Side-chain recognition between a minibinder and an Xcc1710-like domain

The surface covered by the binder consisted of a loop, the short helix following it and a neighbouring strand, with nonpolar and charged side chains lying close together. It belonged to an Xcc1710-like domain-containing protein from Pseudomonadota, and the binder was a helical miniprotein of 67 residues. None of these binders was made or assayed; all structures and binding effects were computed predictions.

Target sequence: MKLHQTPRPTIPLITGFGDGYLQIGERRVTRSVLIGPGVLREDWGRSALAQLTSDDFADIVAMQVQILLLGTGPNQQFPHPSLLRTLIAAGIGVEVMDTLAAARTYNILVAEGRAVAAALLLPDAAP

Starting binder sequence: GKEEELEEVAEEYVRRGLTPEISERLRELLREVMRERLGDDDVEETFAAYIPTPRTFLAYVRWLRRQ

Co-folded model of the target and the binder:
């Protein structure tokens, strides 16, 4: 029996970390970003955890990942659980850690073949 | 005090898994500490969100104690 062969989605990898940015493939990303299978959203989210709303998480359910890694900036912070409600209801495991830790964990899980997304907050300088 | 006990039982959860007794004790302690640190917040929704991932739950407890 021959199964349908679907092209593997492009899975972005985090190739470097610097002062105020992440290197994702050939891109230098300086703003909060959502990444995962077939997804690189440089317009995702906000600069700080306190600014996030449930709408920021709405598209993640459609990504059909098993795990969301939430990188909360330079220090681990915890969102109010209501922000995670739709993810929990969809059976998506949520891991919360600082952004650098989330980025490193993301690469590890991708290398293991896990279906993982990362929502990585990057604080901006004062406006 | 209750904060120290909460962290200790959360560490036991990480090491040894979740039993009904550990789950009930964690919920009771979490309610008391959250009330003191955050005021009237939803303990059950918080518990449901973070208990499934042991290391995240412990990290939440440690974060809570710093609030």
């Amino acid at each position: 029996m021959k199964l349908h062969q679907t092209p593997r989605p492009t899975i972005p990898l985090i190739t470097g970390f610097g002062d105020g940015y992440l290197q994702i493939g050939e891109r230098r990303v300086t703003r909060s970003v959502l990444i995962g299978p077939g997804v690189l959203r440089e317009d995702w989210g906000r600069s700080a955890l306190a600014q996030l709303t449930s709408d920021d998480f709405a598209d993640i359910v459609a990504m059909q990942v098993q795990i969301l890694l939430l990188g909360t900036g330079p220090n681990q912070q915890f969102p109010h659980p209501s922000l995670l409600r739709t993810l929990i209801a969809a059976g998506i495991g949520v891991e919360v850690m600082d952004t650098l830790a989330a980025a490193r964990t993301y690469n590890i899980l991708v290398a293991e073949g896990r279906a993982v997304a990362a929502a990585l907050l990057l604080p901006d300088a004062a406006p | 005090g209750k904060e120290e006990e909460l962290e200790e039982v959360a560490e036991e959860y990480v090491r040894r898994g979740l039993t009904p007794e550990i789950s009930e004790r964690l919920r009771e302690l979490l309610r008391e500490v959250m009330r003191e640190r955050l005021g009237d917040d939803d303990v059950e929704e918080t518990f449901a969100a973070y208990i499934p991932t042991p290391r995240t739950f412990l990290a939440y407890v440690r974060w809570l104690r710093r609030q």

In the starting model, the binder's third helix lay across target residues Phe78 to Arg85. Its fourth helix also met the target's Phe78, while binder Thr53 and Thr56 reached Glu95 on the target strand. Each mutant was made from, and compared with, the best design so far, called the reference.

(1) E45L/A48E/Y60F was applied to the starting binder. Glu45 had touched target Pro81 and Ser82 and formed a salt bridge with Arg85, binder Ala48 had no stable contact, and Tyr60 had rested on target Phe78. The modelled interaction got stronger, and this mutant became the reference. Leu45 lay against target Pro81, Arg85 and Ile88, Glu48 reached Ile88, Phe60 stayed on Phe78, and binder Asp42 gained contact with Pro81. Nonpolar packing along the target helix may have been worth more than an exposed ion pair, although the edits were not separated.

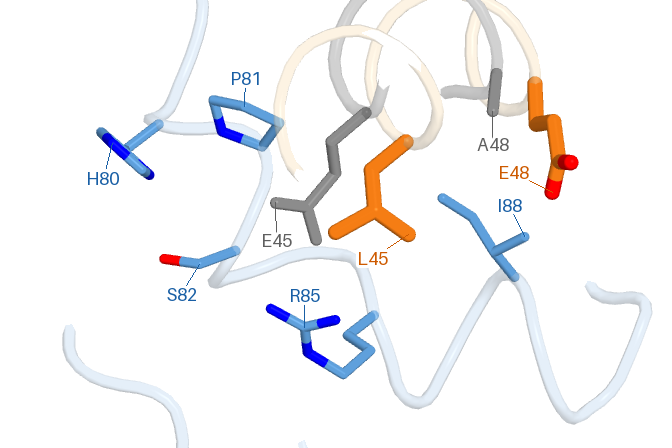
E45L/A48E beside target Pro81, Ser82, Arg85 and Ile88, with old side chains in gray, new ones in orange and target residues in blue. Throughout, dashed lines are the polar contacts of just the one model drawn; the text counts only contacts that most of the models share.

(2) E24R/T53D changed binder Glu24, which had no lasting target contact, and the loop residue Thr53, which had touched target Glu95. Predicted affinity was lower, and the reference stood. Neither new residue engaged the target. Elsewhere, binder Thr46 replaced Asp42 as a partner of target Pro81, and Tyr50 hydrogen-bonded to the backbone of target Pro79. Repulsion between Asp53 and the target's Glu95 was a plausible cause.

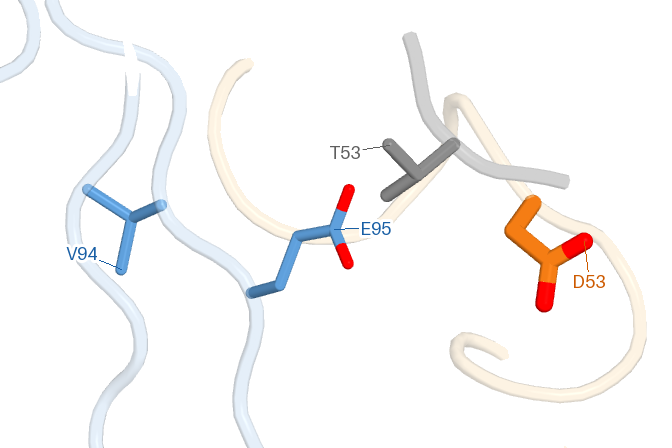
T53D near target Val94 and Glu95.

(3) L45E/F60Y/R66E restored two starting residues and reversed a charge. Leu45 had covered target Pro81, Arg85 and Ile88, Phe60 had met target Phe78, and Arg66 had no regular partner. The combination was predicted to be deleterious and was dropped. Glu45 regained its salt bridge to Arg85 and touched Pro81 and Ser82, but did not reach Ile88. Tyr60 kept the Phe78 contact, and Glu66 made none. The loss of leucine's nonpolar packing probably contributed.

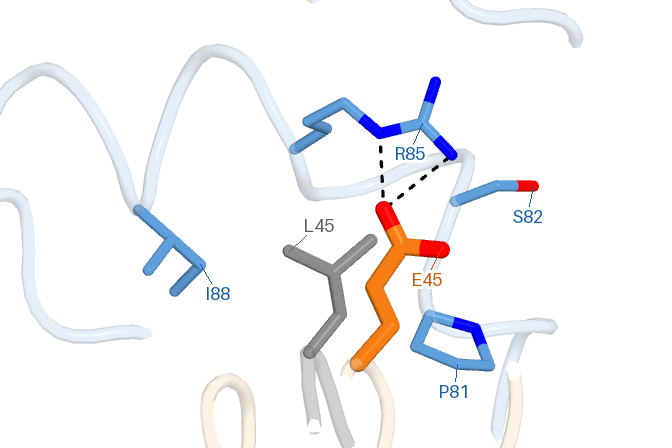
L45E with target Pro81, Ser82, Arg85 and Ile88.

(4) D41E/R55D altered two binder residues, Asp41 and Arg55, that made no persistent target contact in the reference. The pair was expected to help, and both edits were carried forward. Glu41 formed a salt bridge with target Arg85, while Asp55 remained unengaged. Glutamate's extra methylene probably made the arginine easier to reach, though the charge reversal at position 55 could also have mattered.

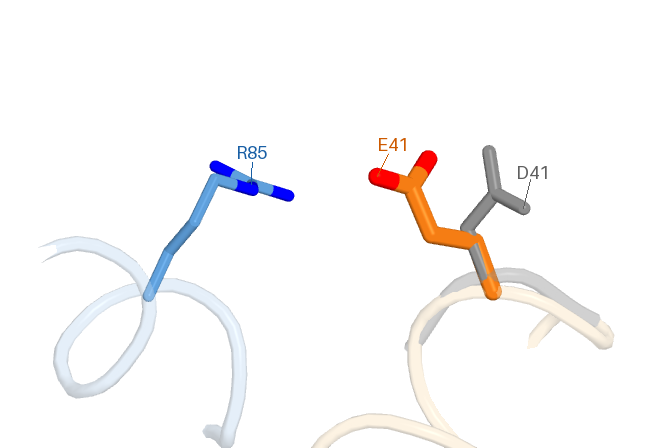
D41E and target Arg85.

(5) D42R/Y50D replaced Asp42, which had touched target Pro81 and paired with Arg85, and Tyr50, which had lain against target Phe78, Leu84 and Val96. Predicted affinity was far lower, so the reference was retained. The binder could not be placed reliably, leaving its new contacts unknown. Burying a carboxylate in place of an aromatic ring would be costly, and Arg42 might have repelled the target's Arg85.

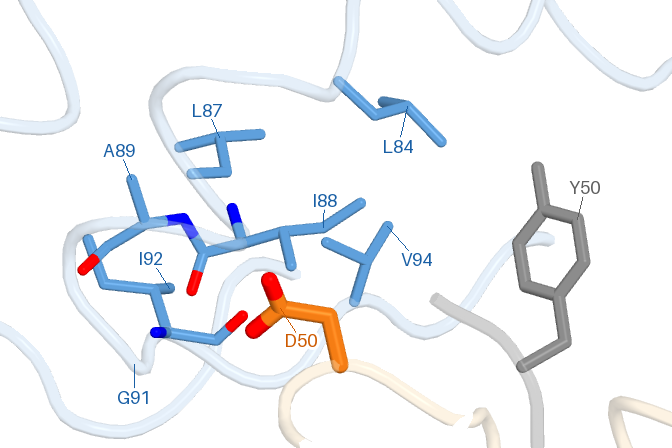
Y50D overlaid on the reference pose, with target residues including Leu84, Ile88 and Val94.

(6) L38Y/T46A enlarged the loop residue Leu38, which had contacted target His80 and Pro81, and trimmed Thr46, which had only grazed Pro81. The modelled interaction got much stronger, making this the new reference. Tyr38 covered the same target residues, and Ala46 settled against Pro81. Binder Glu48 gained contact with target Ile88 and Ala59 with target Phe78, and Thr53 hydrogen-bonded to target Glu95, although Trp63 left target Gln77. A broad ring and a smaller neighbour for the proline may together have let the whole binder seat more closely.

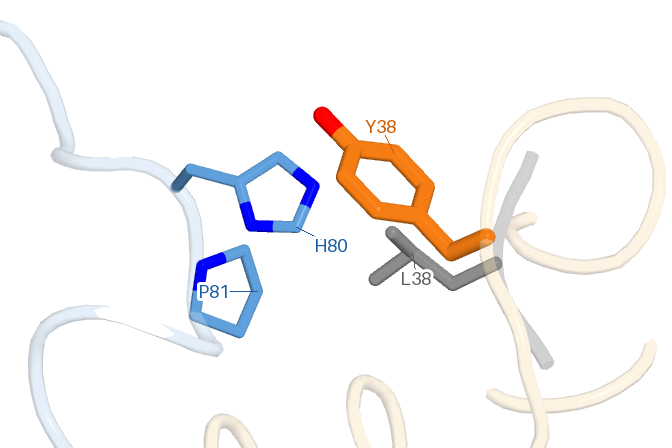
L38Y beside target His80 and Pro81.

(7) In D42N/Y50M, the edits fell on Asp42, which had rested on target Pro81, and Tyr50, which had spanned target Phe78, Leu84 and Val96. They were expected to hurt badly and were not kept. Asn42 touched target His80 and hydrogen-bonded to Arg85, but Met50 merely brushed target Phe78 and Pro79. The binder also lost the Glu41 salt bridge, the Thr53 hydrogen bond and the Ala59 contact. A flexible methionine apparently could not fill the space of a flat ring, though Asn42 may have shared the blame.

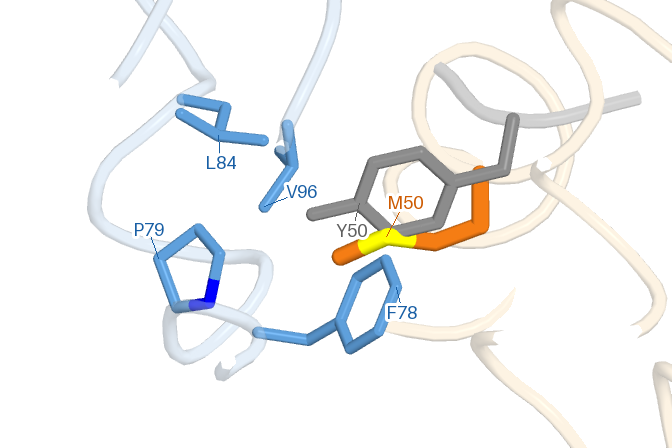
Y50M with target Phe78, Pro79, Leu84 and Val96.

(8) E41Q/L45M/A59L involved three binder positions. Glu41 had paired with target Arg85, Leu45 had lain on target Pro81, Arg85 and Ile88, and Ala59 had sat against target Phe78. This mutant was predicted to be strongly deleterious, and the reference was unchanged. Met45 kept the leucine's partners, but Gln41 scarcely reached Arg85, and Leu59 only skimmed target Gln76 and Phe78. The missing charge, excess bulk at position 59, or both could have been responsible.

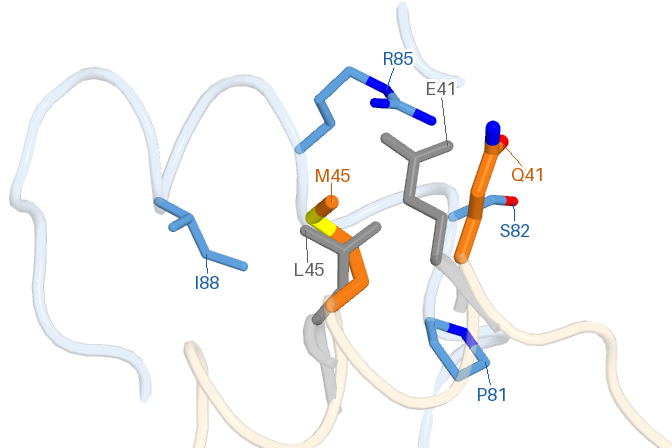
E41Q/L45M near target Pro81, Ser82, Arg85 and Ile88.

(9) A59V/W63F changed Ala59 and Trp63 in the binder's fourth helix, both of which had touched target Phe78. The modelled interaction got far weaker, and the mutant was set aside. No dependable binding geometry emerged. Branched valine, which suits helices less well than alanine, may have crowded the target ring, while phenylalanine offered less surface than tryptophan.

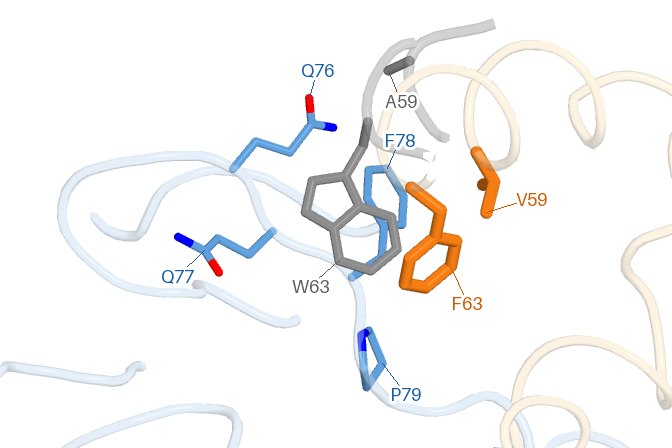
A59V/W63F overlaid on the reference pose, with target Gln76, Gln77, Phe78 and Pro79.

(10) A59H/F60M replaced the binder's adjacent Ala59 and Phe60, each a partner of target Phe78. Predicted affinity was much lower, and neither edit was adopted. The binder's position was too uncertain to assign contacts. As with leucine and valine, a larger residue at position 59 may not have fitted, but that position was never changed alone, and here an aromatic ring was lost too.

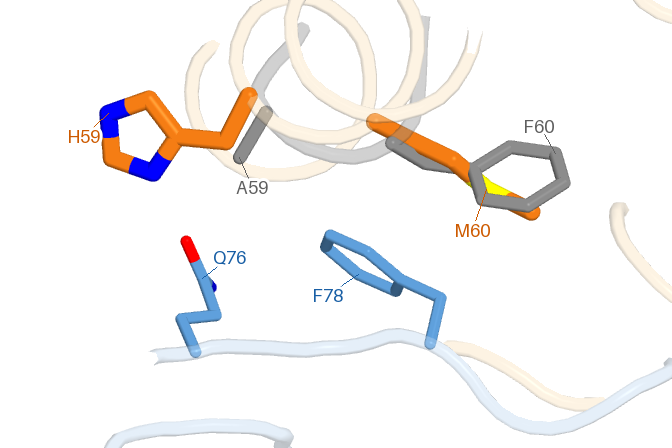
A59H/F60M with target Gln76 and Phe78.

(11) Y38R/E41D exchanged Tyr38, which had covered target His80 and Pro81, and shortened Glu41, the partner of target Arg85. The pair was expected to hurt greatly, leaving the reference in place. Asp41 still formed the salt bridge, while Arg38 hydrogen-bonded to His80 without reproducing the tyrosine's packing. Binder Asp42 lost contact with target Pro81, as did Tyr50 with target Val96. Since the ion pair survived, poorer packing seemed the likelier explanation.

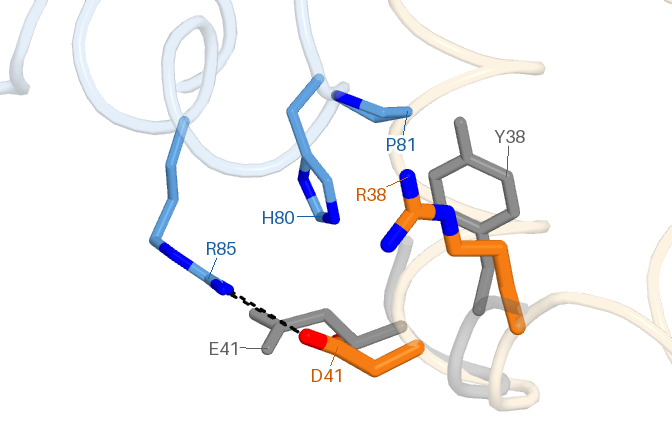
Y38R/E41D beside target His80, Pro81 and Arg85.

(12) T53S/F60Y removed a methyl group from Thr53, which had hydrogen-bonded to target Glu95, and added a hydroxyl to Phe60, which had rested on target Phe78. The change was predicted to be roughly neutral, and the reference was kept. Ser53 had no stable contact, whereas Tyr60 remained on Phe78. Unless the edits offset each other, the hydrogen bond contributed little and either ring served at position 60.

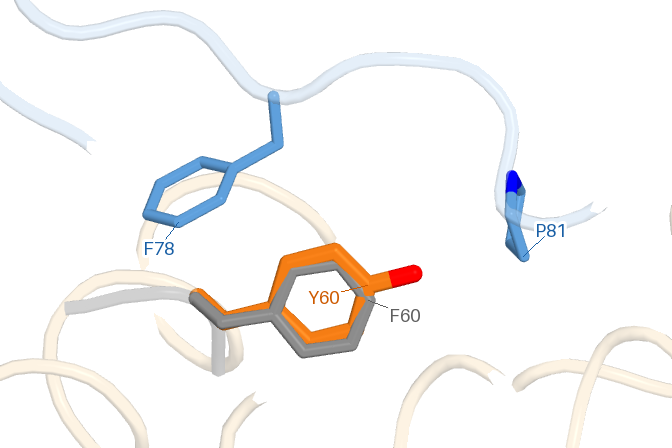
F60Y with target Phe78 and Pro81.

(13) L45E/F60Y again changed Leu45, which had touched target Pro81, Arg85 and Ile88, along with Phe60, the neighbour of target Phe78. The modelled interaction got weaker, and the edits were discarded. Glu45 kept Pro81 and formed a salt bridge with Arg85 but lost Ile88. Tyr60 stayed on Phe78, and binder Thr53 lost its hydrogen bond. Because Tyr60 had appeared harmless in the preceding mutant, the cost most likely arose at position 45.

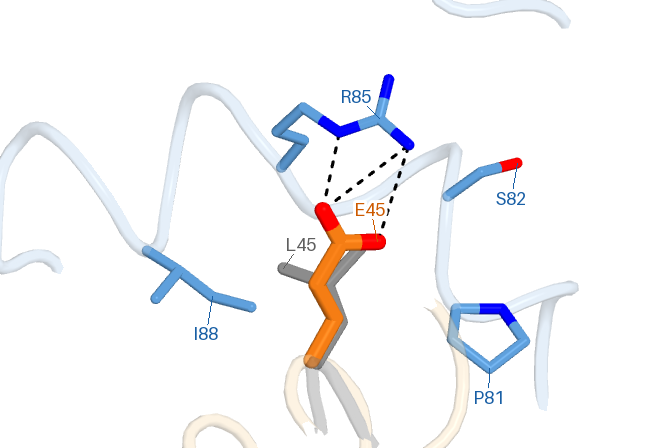
L45E against target Pro81, Ser82, Arg85 and Ile88.

(14) E41V/F60L put aliphatic side chains in place of Glu41, which had paired with target Arg85, and Phe60, which had contacted target Phe78. Predicted affinity fell far below that of the reference, which was retained. The model gave no trustworthy placement. Valine could not form a salt bridge and leucine lacked an aromatic face, so either edit might have accounted for the decline.

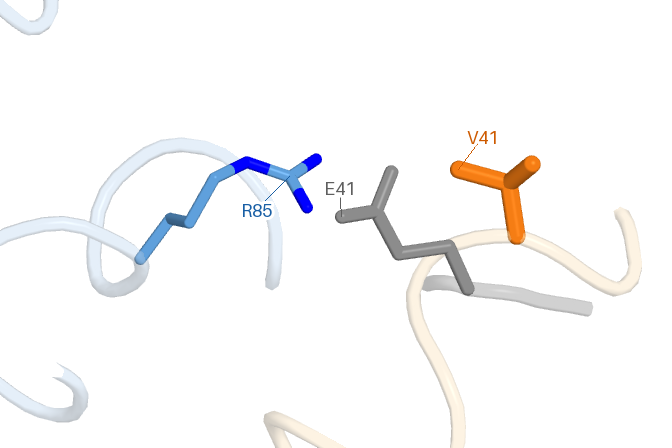
E41V and target Arg85.

(15) A49Y/F60E enlarged Ala49, which had lightly touched target Leu84, Ile88 and Val94, and placed a charge where Phe60 had met target Phe78. The mutant was predicted to be highly deleterious and went no further. Its contacts could not be established. Tyrosine may have been too large for the space over the target helix, and glutamate was probably a poor partner for a phenyl ring.

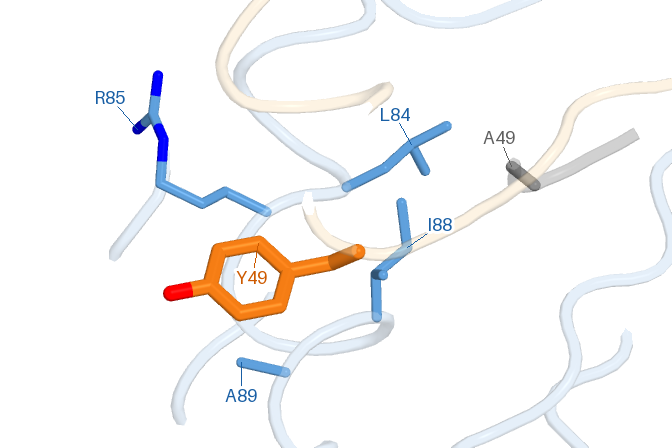
A49Y overlaid on the reference pose, with target Leu84, Arg85, Ile88 and Ala89.

(16) M34Q/L45P altered Met34, which had just reached target Pro81, and Leu45, which had covered target Pro81, Arg85 and Ile88. These edits were expected to hurt severely, and the reference stood. Gln34 still only grazed Pro81, while Pro45 touched Arg85 alone. Binder Asp42 left Pro81 and took over the Arg85 salt bridge from Glu41. Proline probably both reduced the nonpolar contact and disturbed the binder's third helix.

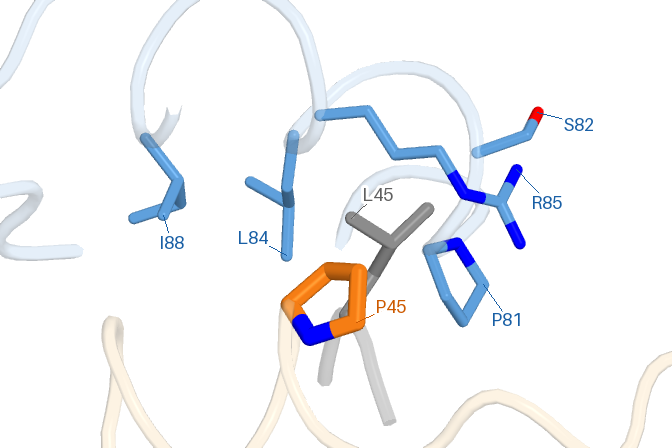
L45P with target Pro81, Ser82, Leu84, Arg85 and Ile88.

The best design overall was mutant 6, carrying L38Y/D41E/E45L/T46A/A48E/R55D/Y60F. Its predicted affinity was far higher than that of the starting binder, and its interface was modelled with confidence.

Final binder sequence: GKEEELEEVAEEYVRRGLTPEISERLRELLREVMRERYGDEDVELAFEAYIPTPDTFLAFVRWLRRQ

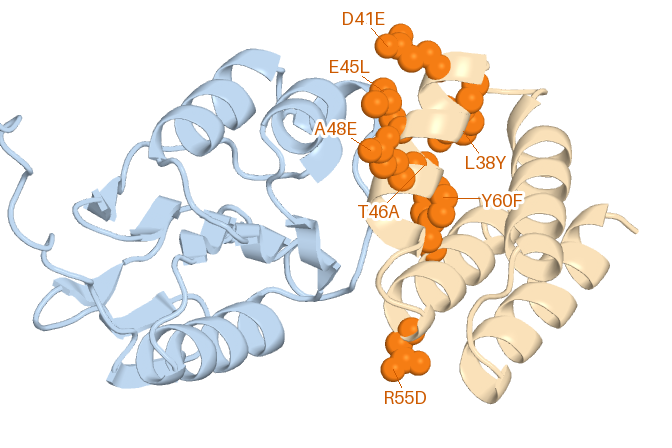
The final complex, with the target in pale blue, the binder in pale orange and side chains that differ from the start as orange spheres.

The predictions favored a binder that fitted closely around the target's Phe78 and Pro81. Phe78 was best served by aromatic binder residues: Tyr50, which also reached target Leu84 and Val96, phenylalanine or tyrosine at position 60, and Trp63, with a small Ala59 among them. At target Pro81, the preferred binder combination was a broad Tyr38, a small Ala46 and a nonpolar Leu45 extending to target Ile88, with binder Asp42 alongside. Target Arg85 was better paired with an acid at position 41 than at 45. Binder Thr53 and Thr56 hydrogen-bonded to target Glu95, although the bond from Thr53 seemed dispensable.

The predictions disfavored acids at binder positions 45, 50, 53 and 60, loss of the rings at 38, 50 and 60, loss of the charge at 41, added bulk at 49 and 59, and proline at 45. Because every mutant combined edits, these preferences for individual positions remained inferences.